Engineer: A methionine on one of the target's helices lies ringed by aromatic side chains from an 83-residue minibinder. The target is a helix-turn-helix protein from Fibrobacter.

Target sequence: MRYDIDVIQKAEKELLAQMQGATSLTKKRLSLDSGISRQHLGLIAKGKRNFSLKSFCDLADAFGCTATELMAKLEAIMMELVKLQVSMAADKTKGINYVKSTSGKNAQKPSKELKDGKKL

Starting binder: MSERERERERERRRERISNLLWPFLFFFFRVMYRRGNLAAISRVFSEALYLEEAAETATPEEMRELEEEAEAFMREGERLARS

Co-folded model of the target and the binder:
Amino acid sequence: MRYDIDVIQKAEKELLAQMQGATSLTKKRLSLDSGISRQHLGLIAKGKRNFSLKSFCDLADAFGCTATELMAKLEAIMMELVKLQVSMAADKTKGINYVKSTSGKNAQKPSKELKDGKKL
Amino acid sequence: MSERERERERERRRERISNLLWPFLFFFFRVMYRRGNLAAISRVFSEALYLEEAAETATPEEMRELEEEAEAFMREGERLARS
Repeated sequence: MRYDIDVIQKAEKELLAQMQGATSLTKKRLSLDSGISRQHLGLIAKGKRNFSLKSFCDLADAFGCTATELMAKLEAIMMELVKLQVSMAADKTKGINYVKSTSGKNAQKPSKELKDGKKL
Repeated sequence: MSERERERERERRRERISNLLWPFLFFFFRVMYRRGNLAAISRVFSEALYLEEAAETATPEEMRELEEEAEAFMREGERLARS
């Protein structure tokens, strides 16, 4: 099964945001620790570019995890994006509140907005 | 042609290879990670990094050859993932 590169770019944007939030690392600090330019990190954060394979490995080092662990996190995000697409199509067809049936996974992420309410 | 312009061209060539490989690498990772075959993941990622690096200094003719190499590499990886 092949994913569209645009979906992978969206997942990489979300991965960067999640890992920065979890570690409290700024893009400036990440740039110093990984060697990835701040401009490149900024473009990834906007969903306009993907990581090179090298920069993905360097990012894992900067976050203090293995490249394998970072790929596993990326896979989880990819699966959630696919689920959201299916859920939106099913909602239109049947009017099912799919958010309830998938909320077990969302329990980890919806609380992020509650914890970060000042960002509003 | 400026040094910055040449650097952007190197980045573009690398990006072409990265974008070609990412969908396959994600698929291969998913299969082999569930099987616990970390050695296969490591070997495939190392070969992919080599192809990406080779693109930085590639001529237009060499880029075509690299893309053909990448396709053959991905086909072999798909065979291994099916077995």

Analyst: That is target M71, met by binder W22, F26 and F29 on helix 1 and F45 on helix 2. All structures and binding changes here are computed, not measured.

Engineer: What do F26L and F29H do in the first trial?

Analyst: Predicted affinity increases greatly, and both carry forward. The smaller L26 keeps target Y3, M71, L74 and M78, trading E75 for nonpolar I8. Binder H29 retains the old packing and adds hydrogen bonds to target E75 and the T68 backbone, which phenylalanine's ring cannot make. Either mutation could be responsible.

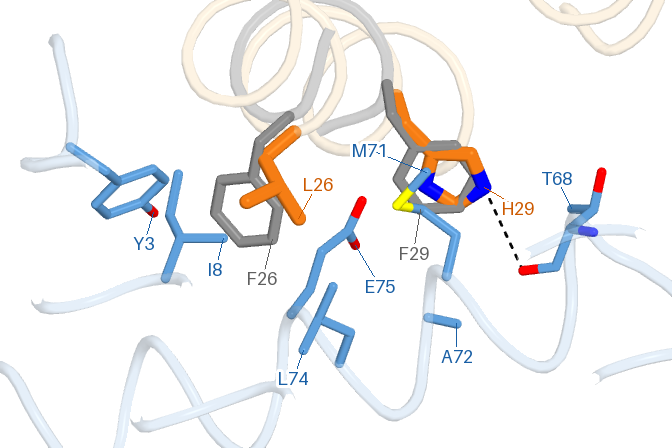
F26L and F29H near target Y3, I8, M71 and E75, with old side chains gray, new ones orange and target residues blue. In every panel, a dashed line is a polar contact in that particular model; the description keeps to bonds found in a majority of the models.

Engineer: And S18A with P23L, on helix 1?

Analyst: They are predicted to strongly destabilize the complex relative to the best design so far. Position 18 loses its light touch on target F51, S52 and L53. Leucine at 23 reaches beyond target I8 to Y3 and D4, but binder W22 and L26 lose target L74, so the helix may sit differently.

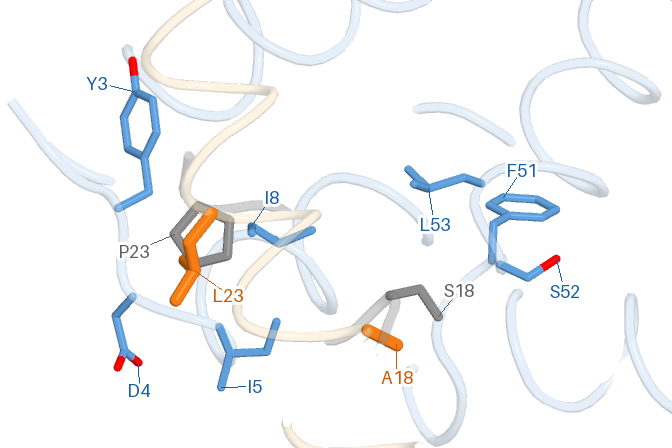
P23L and S18A beside target Y3, D4, I8 and L53.

Engineer: What about R8E on helix 1, with F45M, L49M and E52R on helix 2?

Analyst: Predicted affinity decreases sharply, and no reliable bound arrangement emerges. Binder R8 had no steady contact, while F45 met target M71 and L49 met target L53 and K54. Binder E52 hydrogen-bonded to the backbone of that same pair, an acceptor role arginine probably cannot fill.

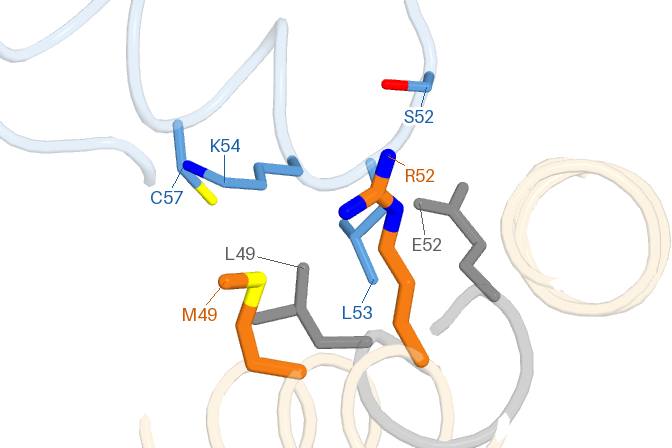
E52R and L49M by target S52, L53, K54 and C57.

Engineer: How do F27V and E52K fare?

Analyst: The pair is predicted to destabilize the complex severely, leaving the binder's placement uncertain. Binder F27 only grazed target M1, so losing the glutamate's hydrogen bonds seems the likelier cause.

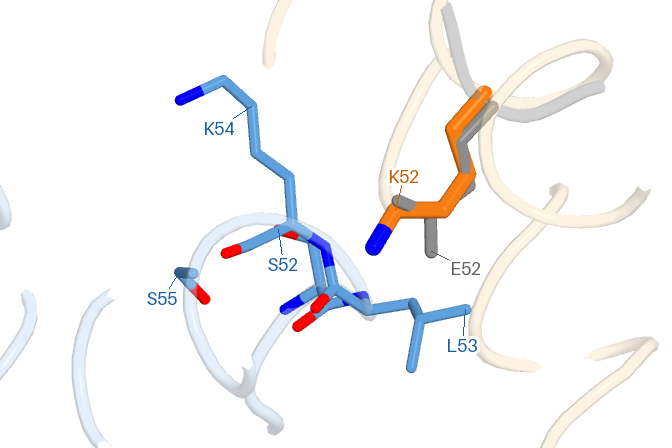
E52K overlaid on the earlier pose, near target S52, L53 and K54.

Engineer: What happens with R14E, N19E, F27K and F45W?

Analyst: Predicted affinity increases, making this the best design so far. Tryptophan's broader ring extends position 45 from target M71 across hydrophobic L53, F56 and C57. Binder K27 now rests against target Y3, position 19 stays on target I5, and position 14 loses faint contact with target S52 and K54. Target E75 exchanges its hydrogen bond with binder H29 for a salt bridge with binder R30. No single mutation can take the credit.

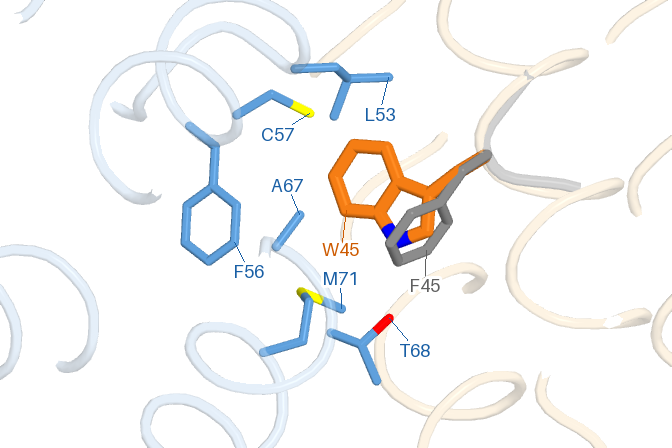
F45W against target L53, F56, C57 and M71.

Engineer: And I41L with L49A, on helix 2?

Analyst: There is a large decrease in predicted affinity. Position 41 skims target T68 either way. Binder L49 covered target L53, K54 and C57, whereas alanine hardly reaches L53, suggesting that lost hydrophobic packing is the cost.

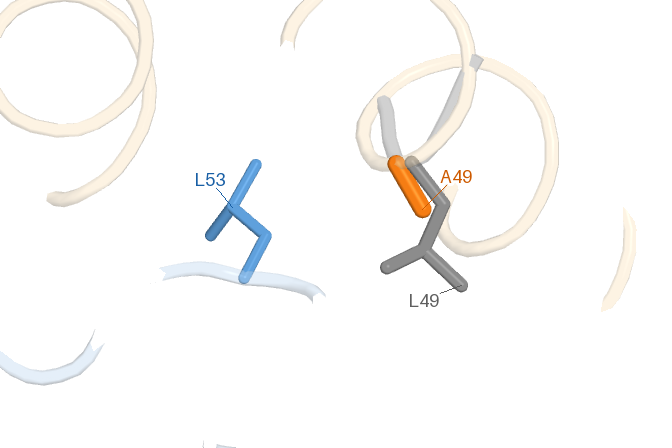
L49A beside target L53, with the old binder overlaid on the new pose.

Engineer: What follows from E15D and L21A on helix 1?

Analyst: They are predicted to destabilize the complex. Position 15 turns a marginal contact with target R49 into a salt bridge, but shortening 21 nearly removes its contact with target L53, and binder Y33 loses target A72. The lost packing may outweigh the new charge pair.

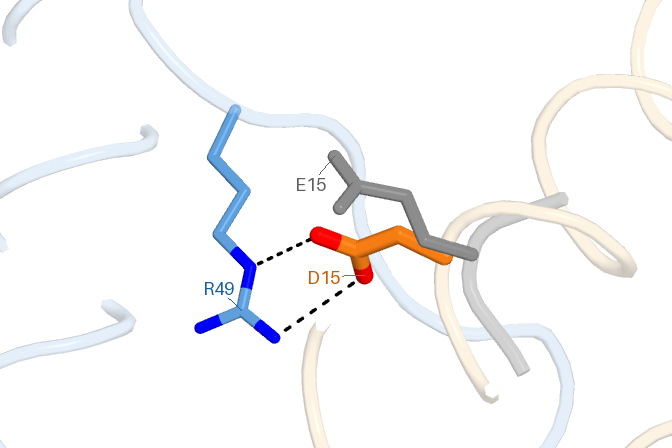
E15D next to target R49.

Engineer: How about L25H and Y33E, along the same helix?

Analyst: Predicted affinity decreases steeply, with no dependable docking. Binder L25 lay against target L53, and binder Y33 against target T68 and A72. Histidine and glutamate plausibly pay a price for shedding water there.

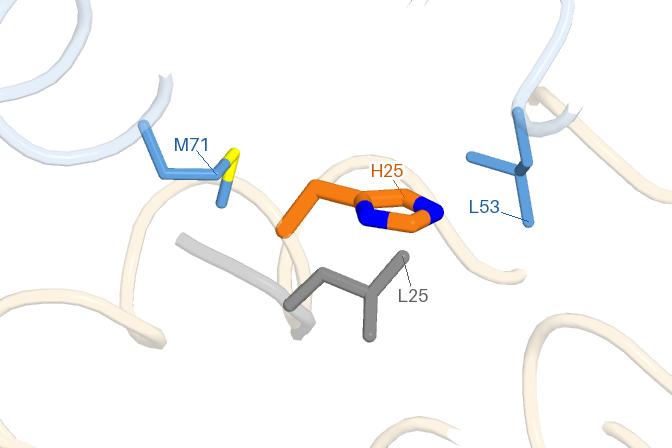
L25H superimposed on the earlier pose, near target L53 and M71.

Engineer: What does the trial with E19Y, W22M, I41N and W45Y give?

Analyst: It is predicted to destabilize the complex greatly, and the new contacts are unresolved. Binder W22 nestled among target I8, E12, L53, F56, M71 and L74 and hydrogen-bonded to the F51 backbone. Methionine lacks both its ring and its donor, a plausible cause, though the other mutations also alter residues facing the target.

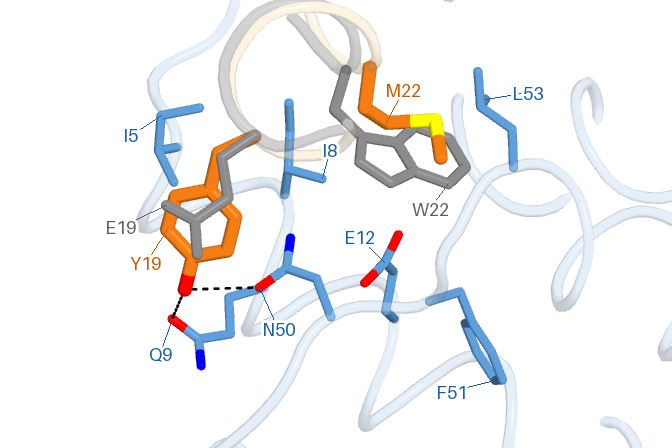
W22M and E19Y among target I5, I8, E12, F51 and L53.

Engineer: And E19N with Y50K?

Analyst: Predicted affinity is essentially unchanged, so neither is kept. Position 19 contacts target I5 with or without a charge, and position 50 on helix 2 has no steady partner either way. Binder R30 gains a hydrogen bond to target Y3 without evident benefit.

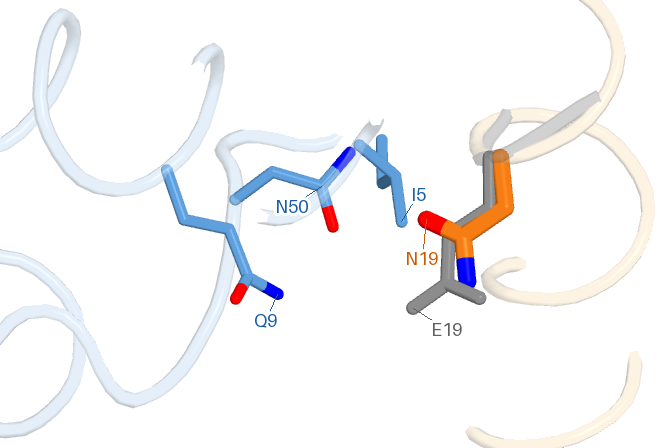
E19N near target I5, Q9 and N50.

Engineer: What about K27Q and R30Q?

Analyst: The complex is predicted to be about as stable, and the best design so far stands. Position 27 shifts from target Y3 to M1. Position 30 loses its salt bridge to target E75 but still lies against it, with a backbone hydrogen bond, so the charge appears dispensable.

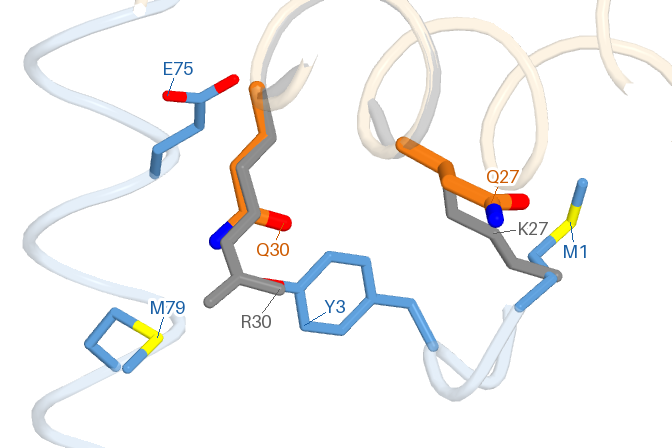
R30Q and K27Q near target M1, Y3 and E75, with the old binder overlaid on the new pose.

Engineer: How do R12E, E19N, H29F and W45F compare?

Analyst: Predicted affinity holds roughly level, and none carries forward. Position 12 stays off the interface and 19 stays on target I5. Binder F29 replaces a hydrogen bond with wider packing that includes target T68 and E75, while binder F45 keeps only target C57. Apparently neither H29 nor W45 is essential in this combination.

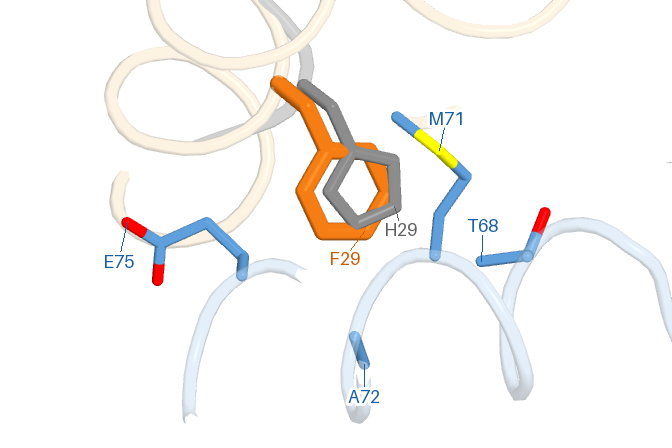
H29F beside target T68, M71, A72 and E75.

Engineer: And P23F, H29Y, Y33W and E52Q?

Analyst: A large decrease in predicted affinity results, without a trustworthy bound structure. Bigger rings may crowd target Y3 and I8, where binder P23 sat, or target T68 and A72, where binder H29 and Y33 sat. Neutral glutamine may also hold the target backbone less well than glutamate.

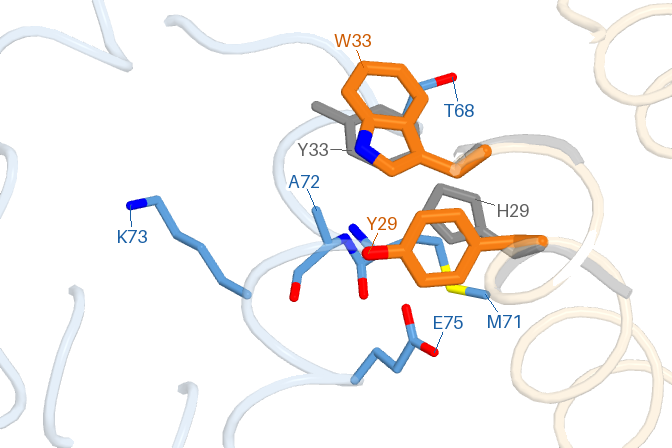
H29Y and Y33W placed on the earlier pose, by target T68, M71 and A72.

Engineer: What comes of S18F, L26Q, Y33Q and A48G?

Analyst: Together they are predicted to destabilize the complex heavily, and the binder cannot be placed reliably. Glutamine would bring a polar amide among target I8, M71, L74 and M78 at 26, and remove the ring at 33. Binder S18 and A48 both bordered target L53, so added bulk or a loosened helix could contribute.

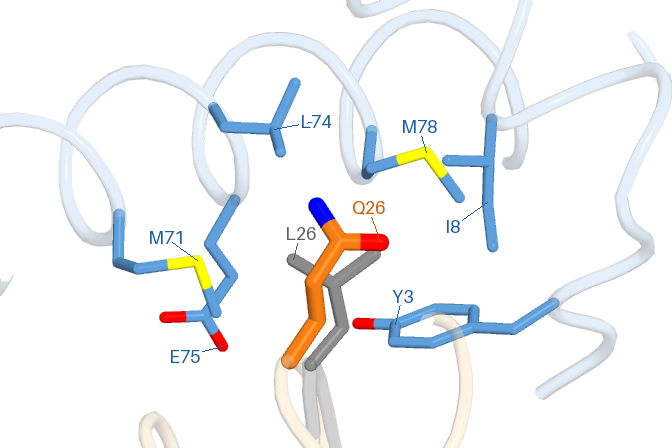
L26Q overlaid on the earlier pose, among target Y3, I8, M71, L74 and M78.

Engineer: What about L26F with K27F?

Analyst: Predicted affinity decreases. Both positions lose target Y3, with 26 picking up target E75 and 27 moving to target R2. A new salt bridge from binder E78 to target R2 does not appear to compensate. As in the first trial, leucine seems the better fit at 26, though neither trial isolates it.

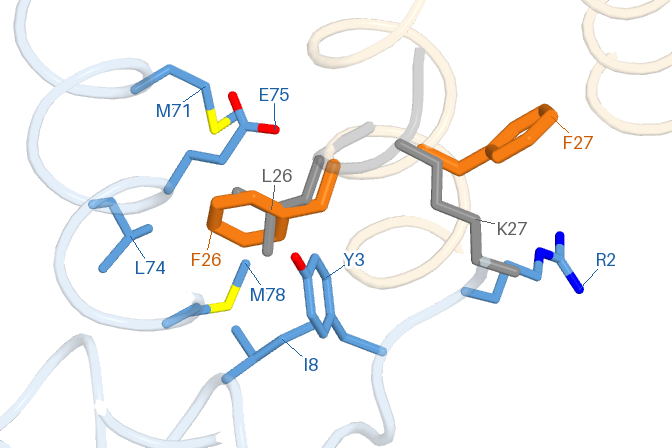
L26F and K27F near target R2, Y3, M71 and E75.

Engineer: And H29N with A48L?

Analyst: These mutations are predicted to strongly destabilize the complex. Asparagine keeps target M71 but loses A72 and the hydrogen bond to the T68 backbone, while position 48 still only brushes target L53. Position 29 may need a suitably sized ring to span that surface.

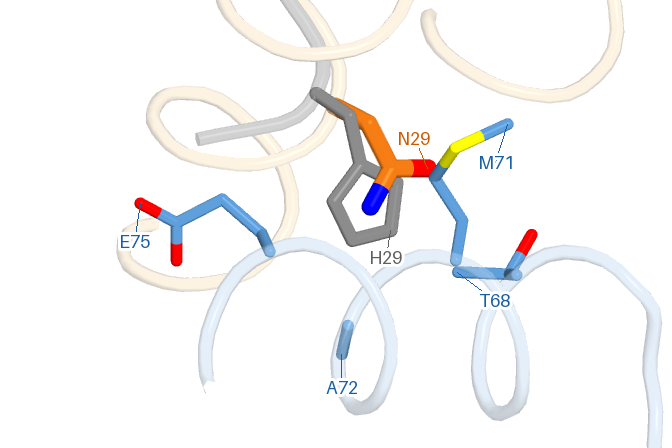
H29N beside target T68, M71 and A72.

Engineer: How do L25S, L26A, K27L and E52K turn out?

Analyst: Predicted affinity decreases greatly, with no convincing binding geometry. Shortening the leucines probably uncovers target L53 and the pocket around M71. Position 27 had rested on target Y3, and lysine at 52 cannot accept the target backbone's hydrogen bonds.

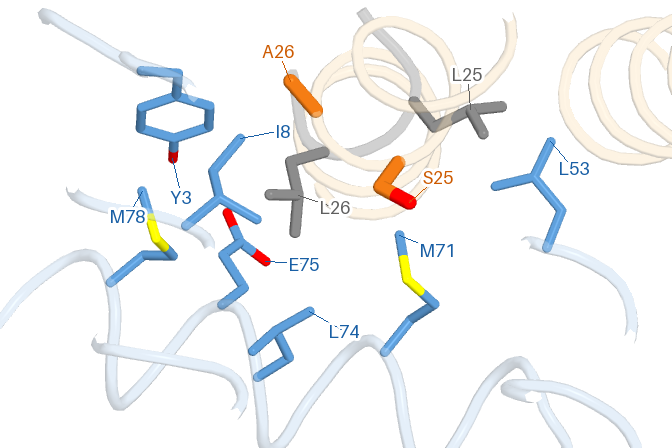
L26A and L25S set on the earlier pose, near target Y3, L53, M71 and L74.

Engineer: Which design is best overall?

Analyst: The one carrying R14E, N19E, F26L, F27K, F29H and F45W. Its predicted affinity is far above the starting binder's, and its interface is modelled with confidence.

Final binder: MSERERERERERREERISELLWPFLLKFHRVMYRRGNLAAISRVWSEALYLEEAAETATPEEMRELEEEAEAFMREGERLARS

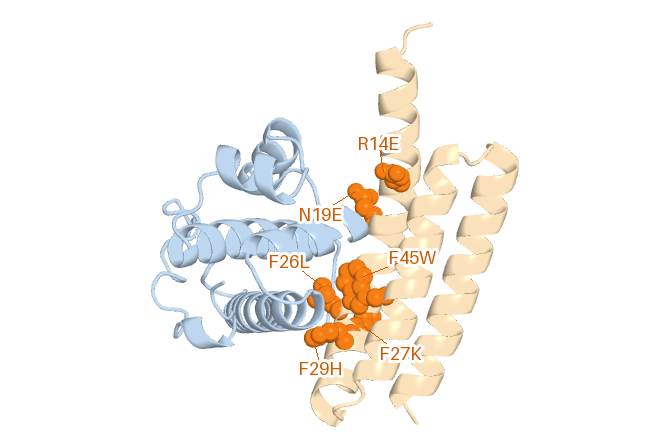
The final complex, with the target pale blue, the binder pale orange and side chains that differ from the start as orange spheres.

Engineer: So what does this target want from a binder?

Analyst: The predictions favor hydrophobic cover over target L53 and M71, edged by hydrogen bonds to the target backbone. On binder helix 1, that means tryptophan at 22, leucines at 21, 25 and 26, histidine or phenylalanine at 29, and tyrosine at 33. On helix 2, it means tryptophan or phenylalanine at 45, leucine at 49, and glutamate at 52. Positions 19, 27 and 30 tolerate neutral polar side chains as well as their charged ones.

Because the mutations came in groups, these preferences are inferences. The predictions argue against shortening the interface leucines or making them polar, adding bulk at 23, and removing or reversing the negative charge at 52.